# Mutants of a minibinder against an Emiliania huxleyi N-acetyltransferase domain-containing protein

Target, the N-acetyltransferase domain-containing protein of Emiliania huxleyi (possibly a single domain): MSPLGTALVLLHWPLAAAALWDLRALAVRPAAPSEAPVLLSRLVRERMNPLSVDPERFLVAWDEPNGIAAFGQIRPLGSDASELASLVVEPRYRGLGVGTMLAAKLLARHRSGADSSKPLYLVTLQRTQPFYERLGFAPVSSPPTEMRLEVAAGSVVARLAAGQNLVCMSSCQHDRKSDT

Starting binder: DIFLDFLAFFHEFKKDEELQEKFNNMIDAVREELKKFGDEDDDDDEKEEKEEAAMMFVFEILYAIWKEENK

The predicted pose of the binder on its target:
């Protein structure tokens, strides 16, 4: 085996190597109970709501050699709504579509679950609003009552840590062009 | 034990004037943000209950941060 033979192989497949690294390398699964402490640690690091971490509500995108690439949850919001929350993509996986993929998996889980008829809300930084608009969310003028304390505390943190405003959004039916 | 960890935090909180000041400042900031939602129809008991919930929520956040930083 020679270094020259290895170099020639690499020259022939540079695009093939890039194409092989894609989202299919990530396994999406529910969080294990043993992962609750690391999820909590990552939420604190990201200045996100650290309360009531229940691993059953989380999906994890797992990269076998390196571990957790991303995670997020859907949790109850009072008795009549649900919240998409805690969506975090680890720094080395950002810009690769991992966040979009995981959010889509969370939405699919919600639509197939017992709470599928409940409205779905989220709160995010204003700079992140376009990401969620592409997923079918729209801003709302007033958050639901059950979210107001989280929005208020989150707004304080967002201003201090990032100089950003929060926006509350809902999954609304946009049917201006919708056909049956 | 979560109860013992909380008691340890509470004892540190009671001795730390800087941490107490951070808590009070955070509570004041959260109160200002909550005013934006305009719950003016609440009676006095409902307002007091919401205030207590806000204080507990902020305190639980500080506890969670403290616990992560002190392992």
């Amino acid at each position: 085996m020679s270094p020259l033979g290895t170099a020639l192989v690499l020259l022939h497949w540079p695009l093939a190597a890039a194409a092989l690294w894609d989202l299919r390398a990530l396994a999406v699964r529910p969080a294990a109970p043993s992962e609750a402490p690391v999820l909590l640690s990552r939420l604190v690091r990201e200045r996100m709501n650290p309360l009531s971490v229940d691993p059953e509500r989380f999906l994890v995108a797992w990269d076998e050699p390196n571990g957790i690439a991303a995670f997020g949850q859907i949790r109850p919001l009072g008795s009549d709504a649900s919240e998409l929350a805690s969506l975090v993509v680890e720094p080395r996986y950002r810009g690769l579509g991992v966040g979009t993929m995981l959010a889509a998996k969370l939405l699919a889980r919600h639509r197939s679950g017992a709470d599928s008829s409940k409205p779905l809300y989220l709160v995010t930084l204003q700079r992140t609003q376009p990401f969620y608009e592409r997923l079918g969310f729209a801003p709302v003028s007033s958050p639901p009552t059950e979210m107001r304390l989280e929005v208020a505390a989150g707004s304080v943190v967002a201003r201090l840590a990032a100089g950003q405003n929060l926006v509350c959004m809902s999954s609304c039916q946009h049917d201006r062009k919708s056909d049956t | 034990d979560i109860f013992l960890d909380f008691l340890a935090f509470f004892h540190e909180f009671k001795k730390d004037e800087e941490l107490q000041e951070k808590f009070n400042n955070m509570i004041d900031a959260v109160r200002e943000e909550l005013k934006k939602f305009g719950d003016e129809d609440d009676d006095d008991d409902e307002k007091e209950e919401k205030e207590e919930a806000a204080m507990m929520f902020v305190f639980e956040i500080l506890y969670a941060i403290w616990k992560e930083e002190n392992k």

No binder was made or assayed, and all structures and outcomes are predictions.

## Helix 2 and the middle of helix 3

The first mutant, L34Y, replaced a binder leucine that lay against target Arg148, Leu149 and Ala152. If tested, it was expected to come out ahead of the starting design, and it became the reference. Tyr34 kept Arg148 and Leu149, perhaps covering them better with its broad ring, although binder Asp39 lost its salt bridge to Arg148.

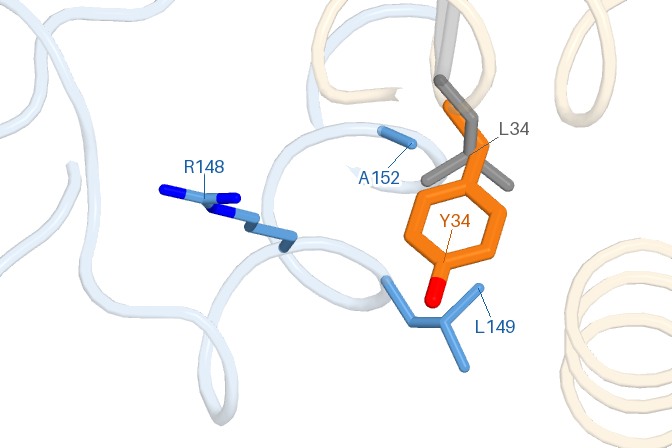
L34Y beside Arg148, Leu149 and Ala152, with the old side chain gray, the new one orange and target residues blue. These views use one predicted model apiece and draw its polar contacts as dashes; a bond that most other predictions lack is treated as absent in the text.

A29G+F37I altered Ala29, which touched target Val156, and Phe37, which rested on target Pro143, Arg148 and Val151. Modeling suggested much looser binding than the reference, with no reliable placement. Glycine and β-branched isoleucine may both have destabilized helix 2.

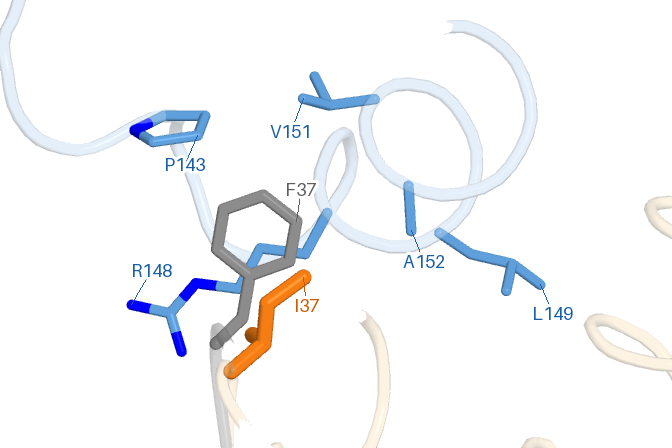
F37I near target Pro143, Arg148 and Val151.

F57Q removed a helix 3 ring that contacted target Leu51, Leu149, Glu150 and Ala153. The mutant was predicted to perform far worse than the reference and could not be docked with confidence. Polar glutamine probably could not fill this largely nonpolar site.

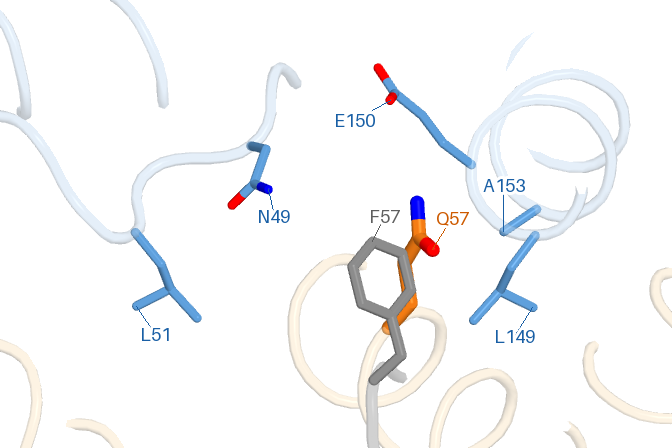
F57Q among target Leu51, Leu149, Glu150 and Ala153.

E33M+E60Q neutralized Glu33, which touched target Ala152 and Ser155 and paired with Arg159, and Glu60, which lay on target Leu51. With both in place, the binder was predicted to underperform the reference greatly. Its position was uncertain, and losing the Arg159 salt bridge was one possible cause.

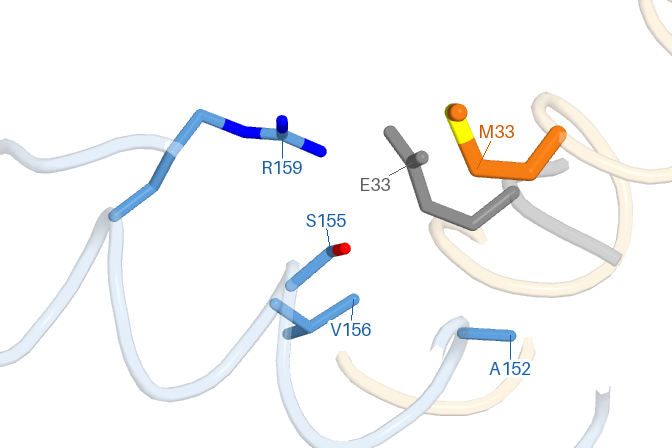
E33M, overlaid on the earlier pose, near target Ala152, Ser155 and Arg159.

F37Y+A54N+F57R+K71T changed the same two phenylalanines, plus Ala54 and Lys71, which grazed target Leu149 and Ser41, respectively. It was expected to fall far behind the reference. No dependable complex emerged; a charge at position 57 was a plausible culprit, though not an isolated one.

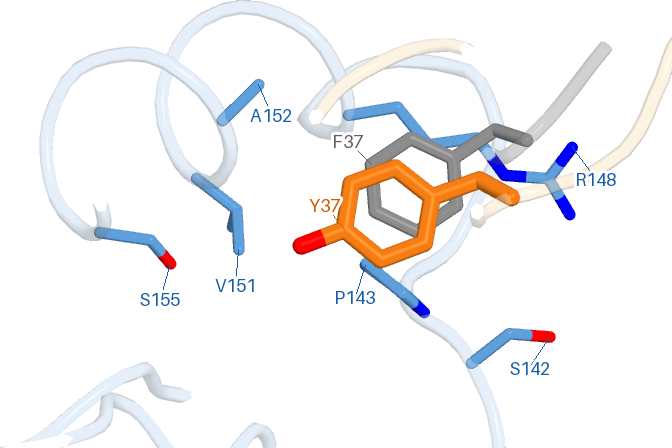
F37Y beside target Pro143, Arg148 and Val151.

Y34R exchanged the ring lying on target Arg148 and Leu149 for a cation. The calculation suggested looser binding than the reference and left the orientation unresolved. Target Arg148 may have repelled arginine where it accepted uncharged leucine and tyrosine.

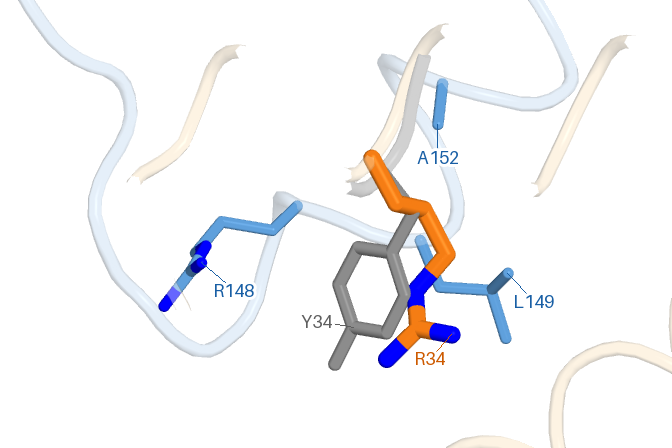
Y34R next to target Arg148, Leu149 and Ala152.

E33M+Y34F removed the partner of target Arg159 and the hydroxyl of the ring on Arg148 and Leu149. Its computed performance was far worse than the reference, without a trustworthy arrangement. The recurrence of E33M cast suspicion on that mutation, but phenylalanine was not cleared.

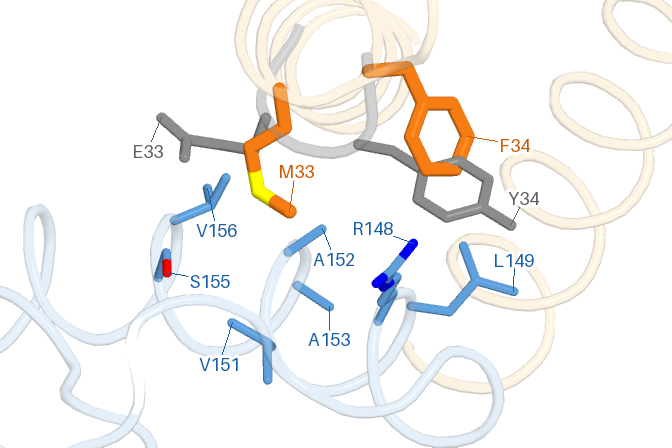
E33M+Y34F, overlaid on the earlier pose, near target Arg148, Leu149, Ala152 and Ser155.

## Helix 3 and its helix 2 neighbors

E33K+A53S+E60K+I61F reversed the charges facing target Arg159 and Leu51. It also changed Ala53, at the edge of target Leu149, and Ile61, on target Pro50 and Leu51. The binder was predicted to underperform the reference by a wide margin and found no well-defined position. Repulsion from Arg159 or crowding by Phe61 could have contributed.

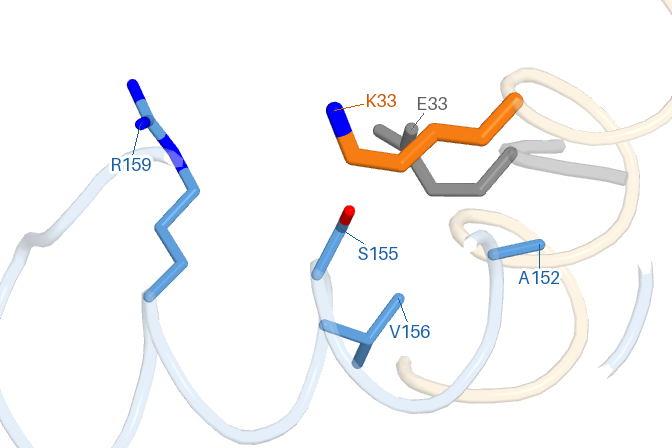
E33K near target Ala152, Ser155 and Arg159.

F37N+I61V shrank the side chains on target Pro143, Arg148 and Val151 and on Pro50 and Leu51. If tested, it was expected to trail the reference badly. Docking was again inconclusive, and asparagine seemed a poor substitute for a ring on a mostly nonpolar patch.

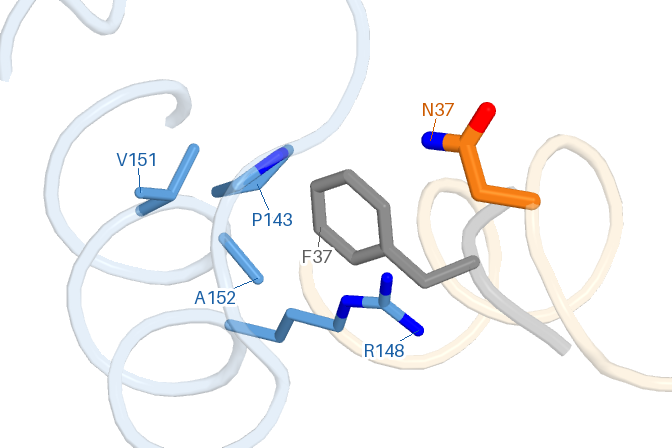
F37N, overlaid on the earlier pose, beside target Pro143, Arg148 and Val151.

I61V+K71Q shortened the isoleucine on target Pro50 and Leu51 and replaced the terminal lysine that brushed Ser41. The modeled complex suggested much tighter binding, and this mutant became the reference.

The binder shifted, placing Val61 on target Val157 and leaving Gln71 without a stable partner. Binder Ile2, Met26 and Lys50 reached target Leu40, Leu160 and Glu146, respectively, while Phe57 left Leu51, Leu149 and Glu150. The smaller valine may have permitted this reseating, although K71Q could have contributed. In hindsight, F37N was the likelier liability in the preceding mutant.

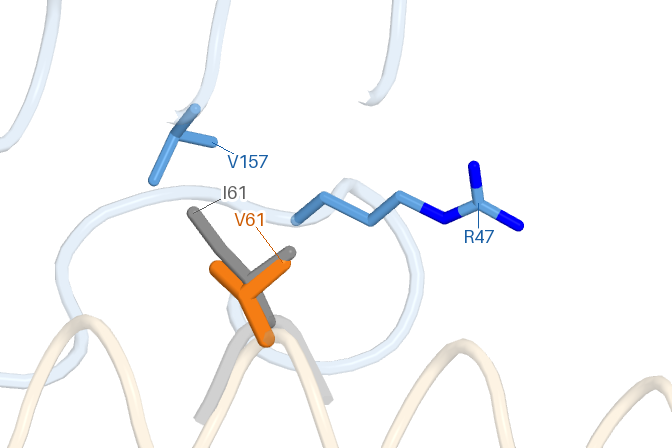
I61V near target Arg47 and Val157, with the old binder overlaid on the new pose.

F37L+A53K changed the ring on target Pro143, Arg148 and Val151 and an alanine now skimming target Leu51. The mutant was predicted to perform far worse than the reference. Yet Leu37 kept those partners and added Ala152 and a backbone hydrogen bond to Arg148, while Lys53 reached Leu149. Binder Lys50 lost target Glu146, but the contacts did not explain so large a drop.

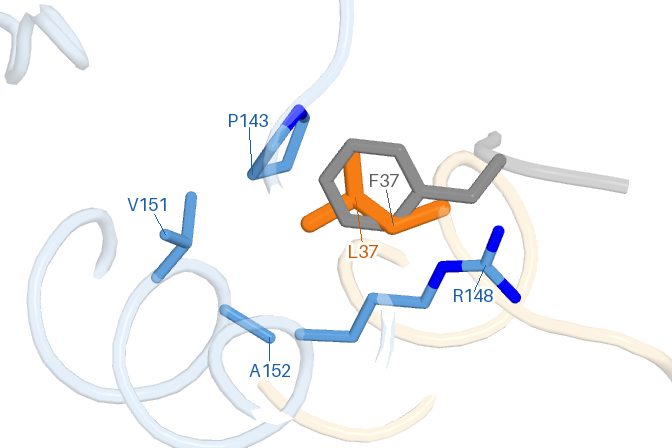
F37L against target Pro143, Arg148, Val151 and Ala152.

F57W+E60S enlarged the ring now seated on target Met48, Asn49, Ala153 and Val157, and trimmed the glutamate on Val44 and Pro50. With both in place, the binder was predicted to outperform the reference, which it replaced.

Trp57 added target Pro50, Glu150 and Gly154 and hydrogen-bonded to the Arg47 backbone. Ser60 kept the glutamate's partners, binder Phe3 reached target Leu40, and Lys50 lost Glu146. The indole probably filled the space between loop and helix more fully, though the mutations were not separated.

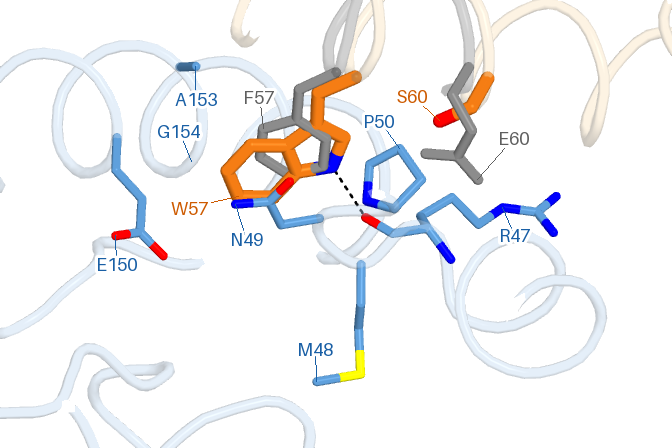
F57W+E60S near target Arg47, Met48, Pro50 and Ala153.

## Helix 1 and the interface rim

A29L+D39L changed the alanine on target Val156 and a loop aspartate that had regained its salt bridge to Arg148. It was expected to come out about level with the reference and was not kept. Leu29 still touched Val156, Leu39 had no lasting contact, and binder Ile2 lost target Val44. Either the bridge mattered little or added packing offset its loss.

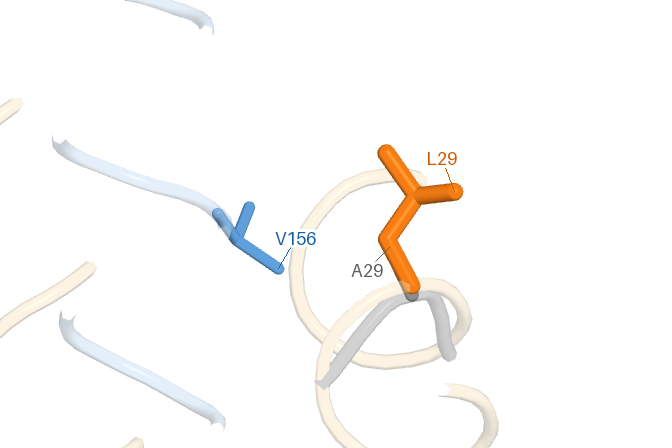
A29L against target Val156.

I2L+A53Q altered Ile2, on target Leu40, Ser41 and Val44, and the alanine bordering Leu51. The modeled complex suggested essentially unchanged binding, so the reference stood. Leu2 retained only Leu40, while Gln53 settled on Leu51 and binder Glu33 touched target Ser155. These gains may have balanced the losses, which included the Phe3 contact with Leu40 and the Asp39 salt bridge.

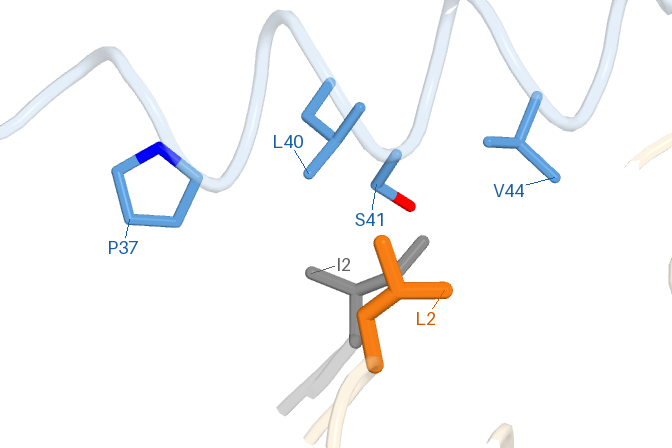
I2L beside target Leu40, Ser41 and Val44.

F3Y+F37L+K50M+A53K changed Phe3 on target Leu40, Phe37 on Pro143, Arg148 and Val151, Lys50 on Leu149, and Ala53 near Leu51. It was predicted to perform better than the reference and was adopted.

Tyr3 added target Pro37, Leu37 gave up Pro143, Met50 stayed on Leu149, and Lys53 spanned Leu51 and Leu149. Target Arg148 gained hydrogen bonds from Tyr34 and the Gly38 backbone, and paired with Asp42 instead of Asp39. F37L+A53K had fared poorly before, so context evidently mattered. Met50 may have relieved repulsion between lysines a helical turn apart, but F3Y or the inherited F57W+E60S could also have been responsible.

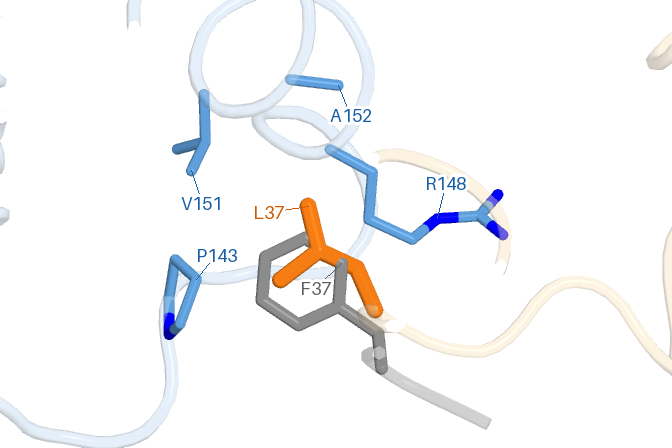
F37L near target Pro143, Arg148, Val151 and Ala152.

## The interface as a whole

This last mutant was the best overall, predicted to bind far better than the starting design through a confidently modeled interface. It carried F3Y+L34Y+F37L+K50M+A53K+F57W+E60S+I61V+K71Q.

Final binder: DIYLDFLAFFHEFKKDEELQEKFNNMIDAVREEYKKLGDEDDDDDEKEEMEEKAMMWVFSVLYAIWKEENQ

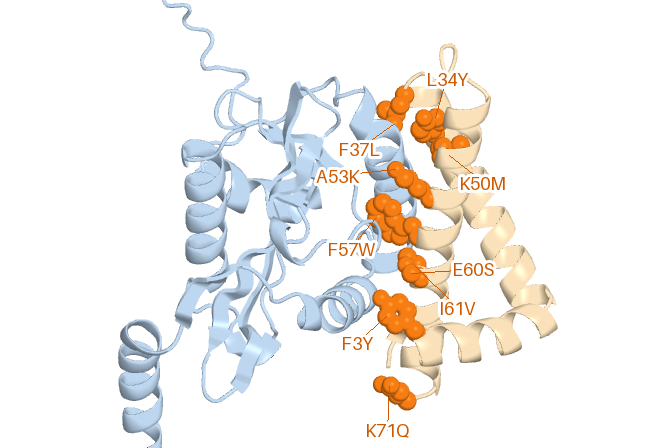
The final complex, with the target pale blue, the binder pale orange and side chains that differ from the start as orange spheres.

The predictions favored a large aromatic residue at binder position 57, between the target's Met48–Pro50 loop and Glu150–Val157 helix, accompanied by small Ser60 and Val61. They favored tyrosine at 34 on target Arg148 and Leu149, and a hydrophobic side chain at 37 on Arg148 and Val151, with leucine acceptable only in context. In the final model, Ile2, Tyr3 and Phe6 covered the target's Pro37–Val44 helix, and Met26, Ala29 and Val30 covered Ala152, Ala153, Val156 and Leu160. Binder Asp42 and Glu68 paired with target Arg148 and Arg47, respectively.

The predictions disfavored glutamine at 57 and arginine at 34. Less certainly, because the mutations came in combination, they argued against arginine at 57, polar residues at 37 and replacement of Glu33.